Engineer: The target is a MerR family transcriptional regulator from an unclassified Arthrobacter, possibly just one domain of it.

Target sequence: MRIGELARRAGVSTRALRYYEEQGLLTPARTTAGHRIYTEASLARVQLIQLLFTAGLSSRLLVRLLPAIDAKYLELDLVARLEAERARLAANISELQAAHRRLGVLLDISADPDDRECATTLD

Starting nanobody, numbered sequentially along the chain: DVQLQESGGGSVQAGGSLTLSCTASGLFFFAYLMGWYRQAPGKERELIATISLLGITTYKDSVQGRFIITRDNTGDNTKSTVTLQMNRLKPEDTAVYYCNTISPISGKQTWGQGTRVTVSS

Co-folded model of the target and the binder:
């Protein structure tokens, strides 16, 4: 498939795909005429890249991470960076869970304003 | 190593429905591209439908609107299940259907054993 079809199927812009190529995250094949050609494997790759960006990982980290996963070896510096990212995500999850619980308290007060007990027992 | 367990298939009359299921295990990050291919007698294996982790689907024109691919990722990062609901089946849908996974890291494909679907008029 060509870059436009890959972009449509992956749910990304062609600019994003060119950026991934420039960063070494995506490598297209070429036809005998020199045109870029993408495969179902290219689609799988793009969707993983997008997932990891959504998790907050940088392109610089991904350039190191993806080959290391393929080689089944992570250097200690890379492990430490991944652990730091996981800890940051865990803190964000805890913060969102607390916010979610607080909204539940507010909704309970709105449904039954005479029952104040629930508002004092959360967190 | 990725392992595939397929189920479903069989024979139905034209206009009938069938559901195919495929569970992939041994995945890295459950982020594999998954889909269904089919191969009719004397023809090449052809892509029918794909579904990404994010729910983005692609269908072959001849099955668009009749087939529905869905994906269920359990809480386990190593497993994923895809389902192909096949409605308003036609005799030309008769084929062996193959589940497929593609690694986003290596591009390695893994194929199911194949599931025979027969649609009689």
């Amino acid at each position: 498939m060509r870059i436009g079809e890959l972009a449509r199927r992956a749910g990304v812009s062609t600019r994003a795909l060119r950026y991934y190529e420039e960063q070494g995250l995506l490598t297209p094949a070429r036809t005998t005429a020199g045109h870029r050609i993408y495969t179902e494997a290219s689609l799988a790759r793009v969707q993983l890249i997008q997932l990891l960006f959504t998790a907050g990982l940088s392109s610089r980290l991904l350039v190191r991470l993806l080959p290391a996963i393929d080689a089944k070896y992570l250097e200690l510096d890379l492990v430490a960076r991944l652990e730091a990212e996981r800890a940051r995500l865990a803190a964000n999850i805890s913060e969102l869970q607390a916010a979610h619980r607080r909204l539940g308290v507010l909704l309970d007060i709105s449904a039954d304003p005479d029952d104040r007990e629930c508002a004092t027992t959360l967190d | 190593d990725v392992q595939l367990q397929e189920s479903g298939g069989g024979s139905v009359q034209a206009g009938g429905s069938l559901t195919l299921s495929c569970t992939a295990s041994g995945l890295f990050f459950f982020a594999y591209l998954m889909g269904w291919y089919r191969q009719a007698p004397g023809k090449e294996r052809e892509l029918i439908a794909t579904i990404s982790l994010l729910g983005i689907t692609t269908y072959k024109d001849s099955v668009q609107g009749r087939f529905i691919i869905t994906r269920d990722n359990t809480g386990d990062n190593t497993k994923s299940t895809v389902t192909l609901q096949m409605n308003r089946l036609k005799p030309e849908d008769t084929a062996v259907y193959y589940c497929n996974t593609i690694s986003p890291i290596s591009g390695k494909q893994t194929w199911g054993q194949g599931t025979r679907v027969t649609v009689s008029s």

Analyst: Every structure and effect here is predicted, and none rests on a binding measurement.

Engineer: The first variant changes binder Thr58 to Asn, Ile102 to Asp and Ile105 to Val. In CDR2, Thr58 hydrogen-bonds to target Arg9. In CDR3, Ile102 rests on target Glu40, Ala41 and Ala44, while Ile105 meets target Leu48, Ile69 and Asp70 and makes a backbone hydrogen bond to Arg45. What happens?

Analyst: Computed binding goes down sharply, with no reliable bound structure. Asp102 beside the target's acidic Glu40 is a plausible cause, but the mutations can't be separated. The start remains the working design.

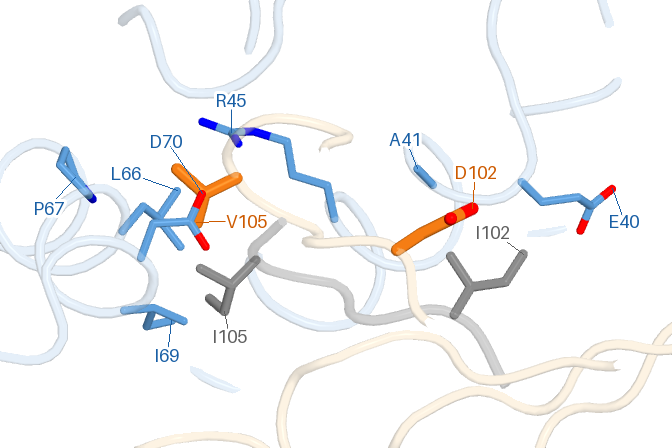
Ile105 to Val and Ile102 to Asp near target Glu40, Ala41, Arg45 and Ile69, with old side chains gray, new ones orange and target residues blue. Each close-up shows one of several predicted models, with close polar atoms joined by dashes; the discussion ignores those that don't recur across predictions.

Engineer: What about Thr58 to Asp, at that contact with target Arg9, plus Ser103 to Asn, where the CDR3 serine grazes target Ala44?

Analyst: Predicted affinity is higher, and this becomes the working design. Asp58 forms salt bridges with target Arg8 and Arg9, Asn103 has no lasting contact, and binder Phe30 gains target Leu51. Pairing opposite charges is the likeliest explanation, though Asp58 isn't tested alone.

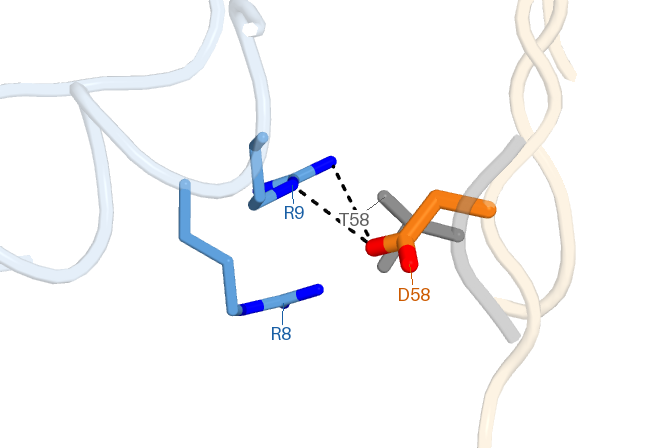
Thr58 to Asp, with target Arg8 and Arg9.

Engineer: Take Leu53 to Tyr in CDR2. The leucine only brushes target Leu51 in the working design.

Analyst: That is expected to enhance affinity, so it carries forward. Yet Tyr53 has no consistent partner on the target, and Asp58 loses its bridge to target Arg8. The contacts don't explain the gain.

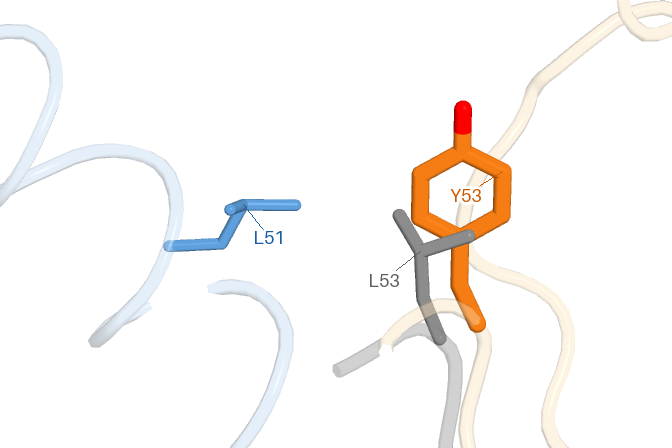
Leu53 to Tyr, with target Leu51.

Engineer: Now Phe29 to Met, Leu54 to Trp and Asp58 to Trp. Phe29 in CDR1 lies against target Leu48, Leu54 in CDR2 against target Leu51, and Asp58 pairs with target Arg9.

Analyst: Computed binding goes down, and the mutations are dropped. The tryptophans still touch target Leu51 and Arg9, but the salt bridge is gone, Met29 makes no steady contact, and binder Phe28 leaves target Lys72. Those losses probably outweigh new contacts from binder Leu33 to target Glu40 and binder Thr50 to target Arg9.

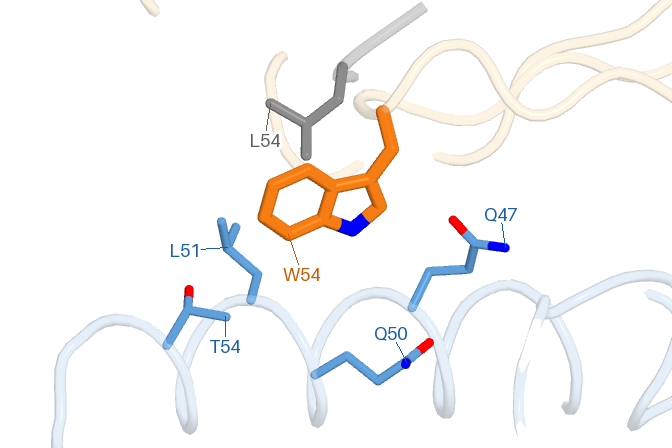
Leu54 to Trp, with target Gln47, Gln50 and Leu51.

Engineer: How about Phe28 to Ala with Ile102 to Tyr? Phe28 in CDR1 leans on target Ile69 and Lys72, and Ile102 covers target Glu40, Ala41 and Ala44.

Analyst: Predicted affinity is much lower, and the binder has no dependable placement. Alanine removes a broad hydrophobic surface, while tyrosine may be too bulky against the target helix. Either could be responsible, and neither is kept.

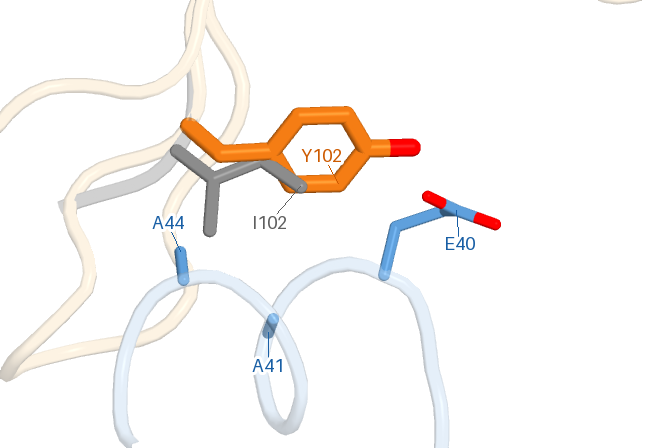
Ile102 to Tyr, with target Glu40, Ala41 and Ala44.

Engineer: Consider Thr50 to Trp and Pro104 to Val. Thr50 in CDR2 skims target Arg9 and Glu40, and Pro104 in CDR3 sits on target Ala44 and Leu48.

Analyst: The pair is expected to reduce affinity greatly, so the working design stays. With no trustworthy complex to inspect, I can only suggest that the large indole or the branched valine crowds the interface.

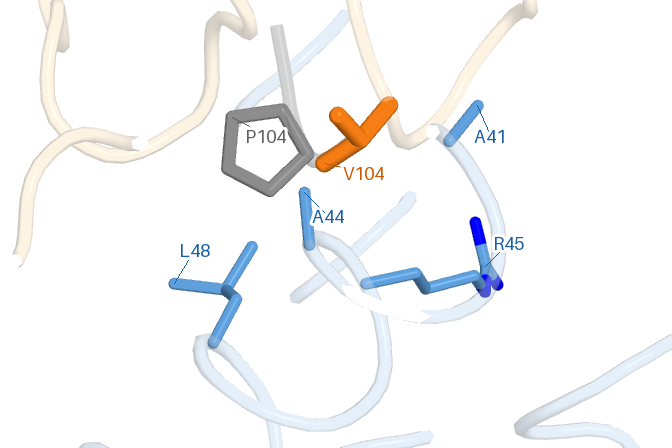
Pro104 to Val, with target Ala41, Ala44, Arg45 and Leu48.

Engineer: And Pro104 to Ala alone, at the same contact with target Ala44 and Leu48?

Analyst: Predicted affinity is about the same, and proline is retained. Ala104 holds both contacts and makes a backbone hydrogen bond to target Arg45. Binder Phe30 and Ala31 gain target Leu48, while Phe28 loses target Lys72. A small side chain seems sufficient here, even without the proline ring.

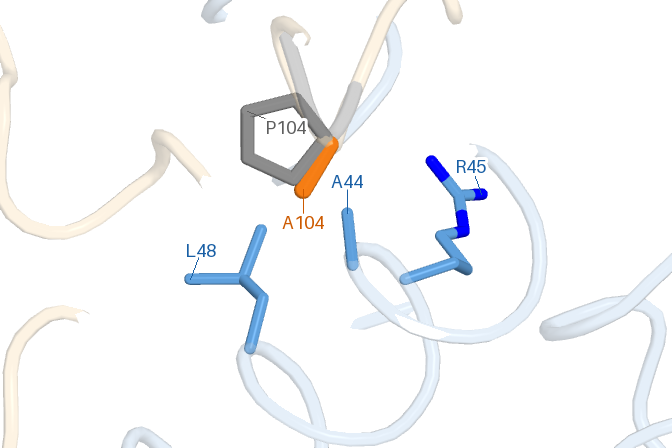
Pro104 to Ala, with target Ala44, Arg45 and Leu48.

Engineer: Suppose we combine Pro104 to Leu with Ile105 to Ala. Beside the proline's contacts, Ile105 now spans target Leu48, Leu66, Ile69 and Asp70, its backbone bonded to Arg45.

Analyst: Computed binding goes down steeply, leaving no credible binding arrangement, and both are discarded. Leucine may overfill a spot suited to proline or alanine, while Ala105 would leave a hydrophobic patch largely uncovered.

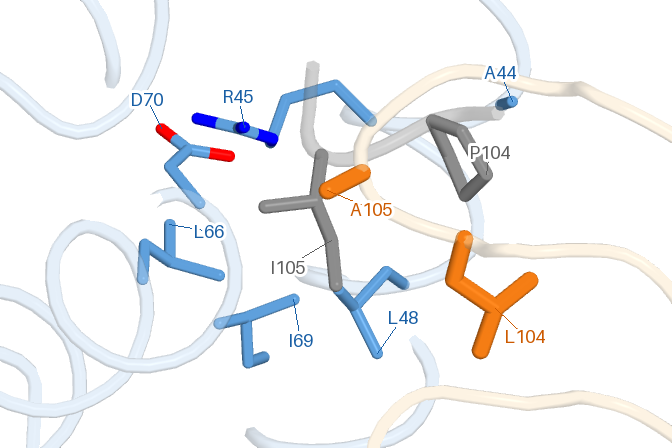
Ile105 to Ala and Pro104 to Leu, with target Ala44, Leu48, Leu66 and Ile69.

Engineer: What of Phe29 to Leu and Gly107 to Gln? Phe29 touches target Leu48, and Gly107 in CDR3 hardly reaches target Ala41.

Analyst: Predicted affinity is lower, so neither carries forward. Gln107 settles against target Ala41 and binder Ala31 gains target Leu48, but Leu29 loses its hold and Phe28 parts from target Lys72. Like methionine, leucine seems a poor substitute for the ring, though glutamine may share the blame.

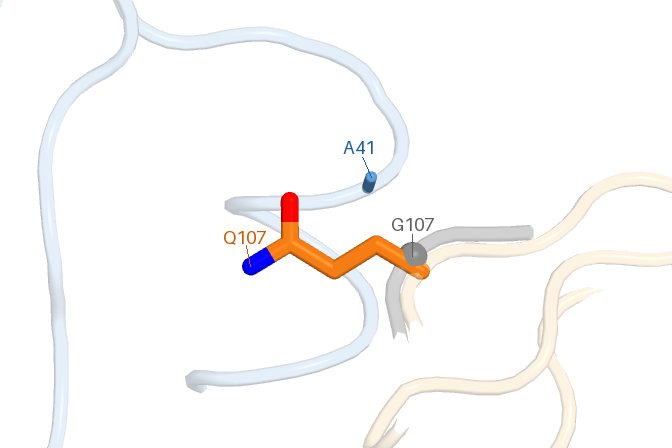
Gly107 to Gln, with target Ala41.

Engineer: Here is Leu33 to Ile with Gly107 to Asp. Leu33 in CDR1 rests on target Leu43 and Ala44, and the glycine is again just touching target Ala41.

Analyst: This is expected to reduce affinity by a wide margin, and the working design stands. Asp107 contacts target Ala41 and forms a salt bridge with Arg45, but Ile33 loses target Leu43 and binder Ile102 loses target Ala44. The packing along this helix may matter more than an added charge pair.

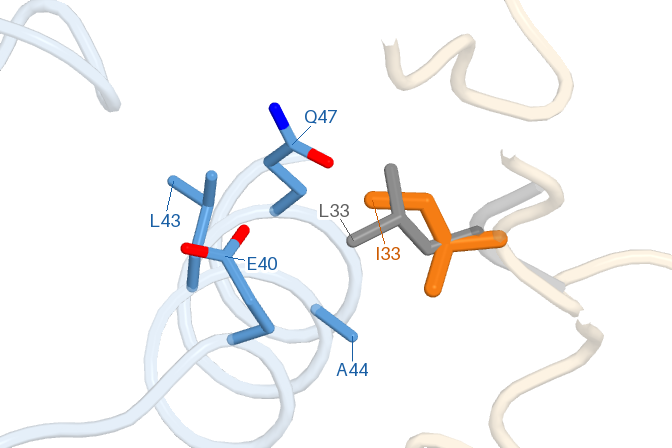
Leu33 to Ile, with target Glu40, Leu43, Ala44 and Gln47.

Engineer: Then Phe28 to Glu, Leu33 to Tyr and Ile105 to Leu? Phe28 meets target Ile69 and Lys72, Leu33 meets target Leu43 and Ala44, and Ile105 occupies its patch around target Leu48.

Analyst: Computed binding goes down, and none is adopted. Glu28 finds no stable partner. Tyr33 hydrogen-bonds to target Glu40 and keeps Ala44 but misses Leu43. Leu105 keeps the isoleucine's contacts apart from target Asp70. Lost hydrophobic packing is a reasonable guess at the cause.

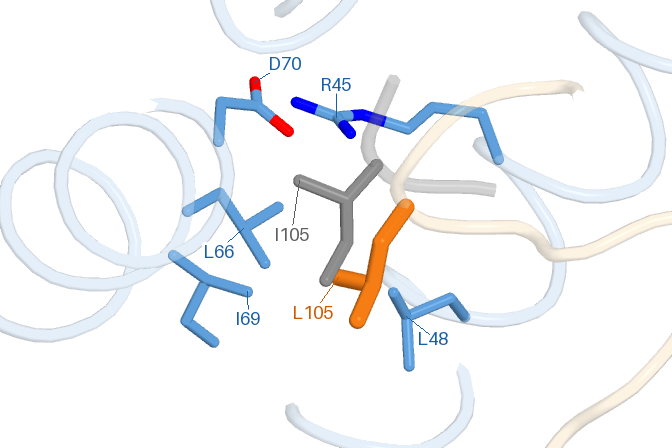
Ile105 to Leu, with target Arg45, Leu48, Leu66, Ile69 and Asp70.

Engineer: Another variant has Leu33 to Ile, Asp58 to Thr and Pro104 to Ile. Leu33 and Pro104 share target Ala44 and reach Leu43 and Leu48 respectively, while Asp58 bridges to target Arg9.

Analyst: Predicted affinity is far lower, with no convincing docked structure, so these are set aside. The charge pair is removed, and two side chains branching close to the backbone may fit badly around target Ala44.

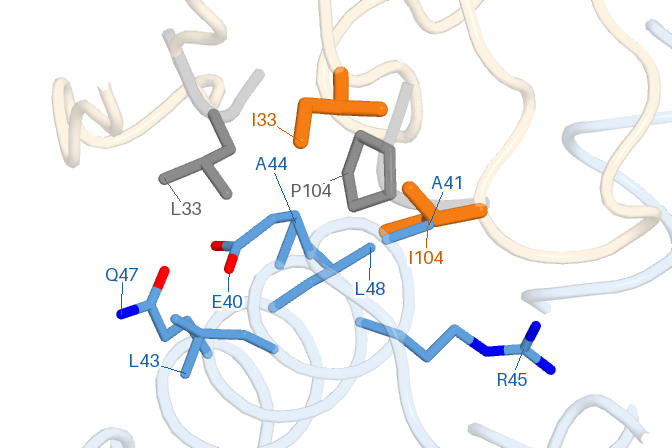
Pro104 to Ile and Leu33 to Ile, with target Leu43, Ala44 and Leu48.

Engineer: What happens with Thr50 to Glu, Ile102 to Arg and Gly107 to Met? Thr50 lightly touches target Arg9 and Glu40, Ile102 lies across target Glu40, Ala41 and Ala44, and Gly107 grazes Ala41.

Analyst: Computed binding goes down heavily, the binder's position is uncertain, and the working design is unchanged. Each replacement of Ile102 has accompanied such a collapse, suggesting that the target's alanines favor a compact hydrophobic partner, though other mutations are always present.

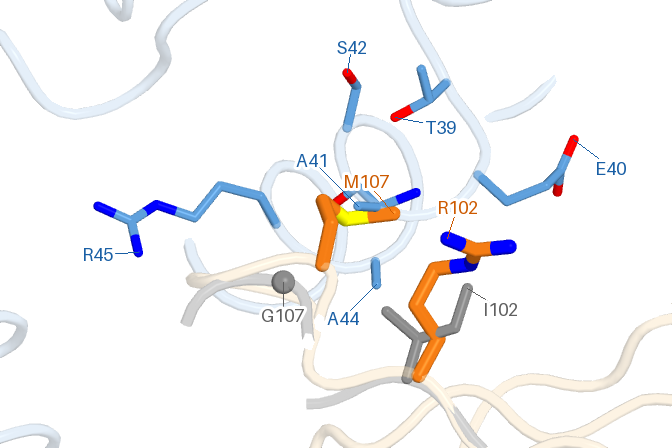
Ile102 to Arg and Gly107 to Met, laid onto the earlier design's pose, with target Glu40, Ala41, Ala44 and Arg45.

Engineer: Take Phe29 to Ile and Ser106 to Arg. Phe29 has its contact with target Leu48, and Ser106 in CDR3 brushes target Asp70.

Analyst: The combination is expected to reduce affinity and isn't kept. Arg106 bridges to target Asp70, Asp58 regains target Arg8, and binder Ser52 meets target Gln47. However, Ile29 makes no lasting contact and Phe28 loses target Lys72. The salt bridges apparently don't make up for the missing ring.

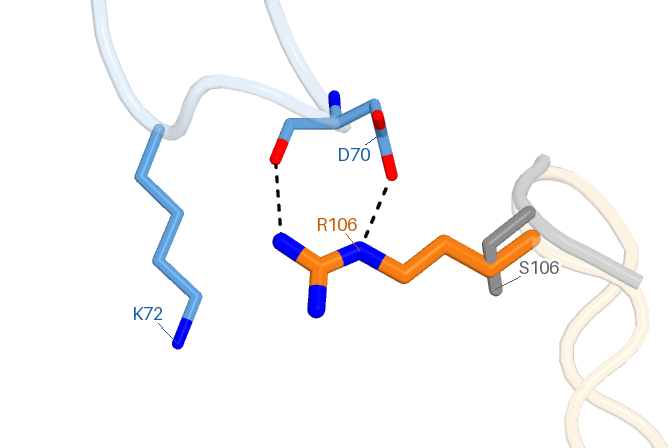
Ser106 to Arg, with target Asp70 and Lys72.

Engineer: How about Leu54 to Thr, Ile56 to Lys and Lys108 to Arg? Leu54 lies on target Leu51. Neither Ile56 in CDR2 nor Lys108 in CDR3 steadily touches the target.

Analyst: Computed binding goes up, making this the working design. Lys56 rests against target Ala10, Thr54 only skims target Leu51, and Arg108 stays unengaged. Lysine's reach may help, as may having less hydrophobic surface at the interface edge, but no single mutation can take the credit.

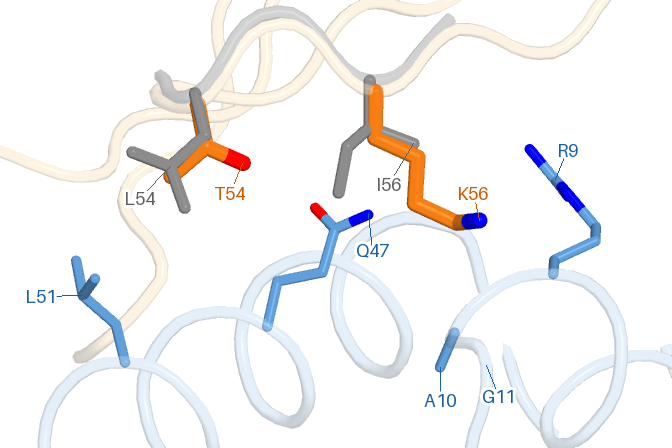
Ile56 to Lys and Leu54 to Thr, with target Arg9, Ala10, Gly11 and Leu51.

Engineer: Now Phe30 to Tyr, Leu33 to Val and Ser52 to Leu. Phe30 in CDR1 covers target Leu51 and Leu52, Leu33 meets target Leu43 and Ala44, and Ser52 in CDR2 grazes target Gln47.

Analyst: Predicted affinity is much lower, so the working design holds. The binder's new Leu52 reaches target Leu43 and Gln47, Tyr53 gains target Gln47, and Lys56 adds target Arg9 and Gly11. But Tyr30 disengages, Val33 misses target Leu43, and Phe28 loses target Lys72. The tyrosine hydroxyl may suit the leucine patch poorly, and valine is probably too short.

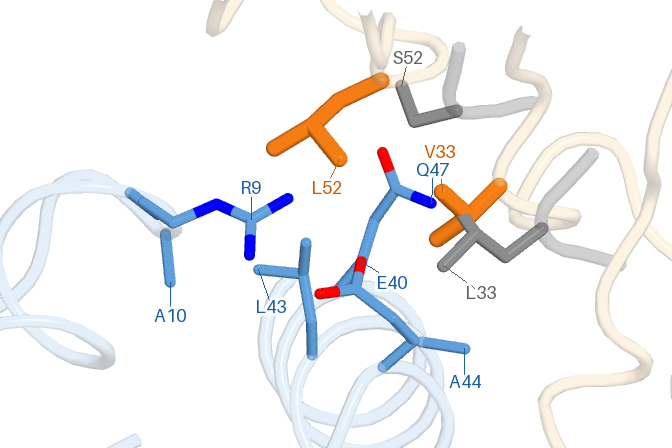
Leu33 to Val and Ser52 to Leu, with target Leu43, Ala44 and Gln47.

Engineer: And Phe29 to Lys alone? The ring now lies against target Leu48 and Ile69.

Analyst: That is expected to reduce affinity greatly, and it is dropped. Lys29 has no steady contact, and Phe28 again leaves target Lys72. This isolates position 29, where methionine, leucine and isoleucine also lose contact. The hydrophobic surface there appears to favor an aromatic ring.

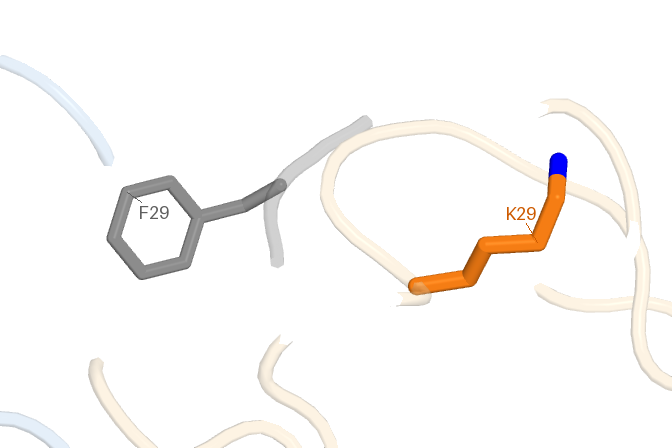
Phe29 to Lys, with the old binder laid onto the new pose and no target residue close enough to draw.

Engineer: Which design is best overall?

Analyst: The one carrying Leu53 to Tyr, Leu54 to Thr, Ile56 to Lys, Thr58 to Asp, Ser103 to Asn and Lys108 to Arg. Its predicted affinity is far higher than the start's, and its interface is modelled with confidence.

Final sequence: DVQLQESGGGSVQAGGSLTLSCTASGLFFFAYLMGWYRQAPGKERELIATISYTGKTDYKDSVQGRFIITRDNTGDNTKSTVTLQMNRLKPEDTAVYYCNTINPISGRQTWGQGTRVTVSS

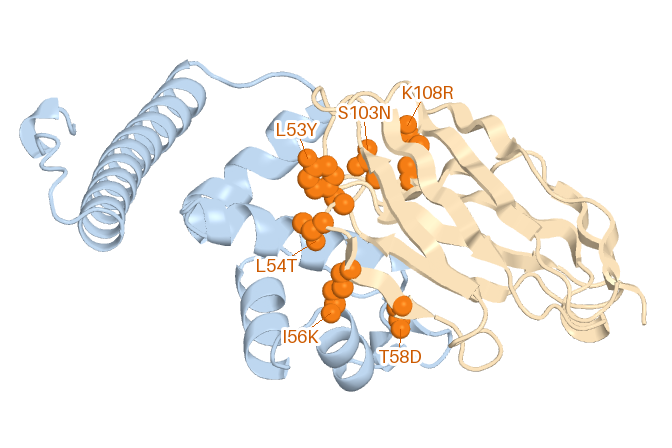
The whole final complex, with the target pale blue, the binder pale orange and side chains that differ from the start as orange spheres.

Engineer: So what does this target want from a binder?

Analyst: The predictions favor hydrophobic coverage of its helices. That means phenylalanines at binder positions 28 to 30, over target Leu48, Leu51, Leu52 and Ile69, with the clearest evidence for Phe29. Binder Leu33 and Ile102 fit the stretch from target Glu40 to Ala44, and framework Leu47 also touches Glu40. Position 104 suits proline or alanine, while Ile105 covers target Leu48, Leu66 and Ile69 and bonds to Arg45 through its backbone. At the edge, the favored design pairs Asp58 with target Arg9 and rests Lys56 on target Ala10.

The predictions argue against losing those rings, reshaping Leu33, putting charge or bulk at 102, enlarging 104 or shrinking 105, although most of this comes from combined mutations. They also discourage trading hydrophobic packing for extra salt bridges or hydrogen bonds.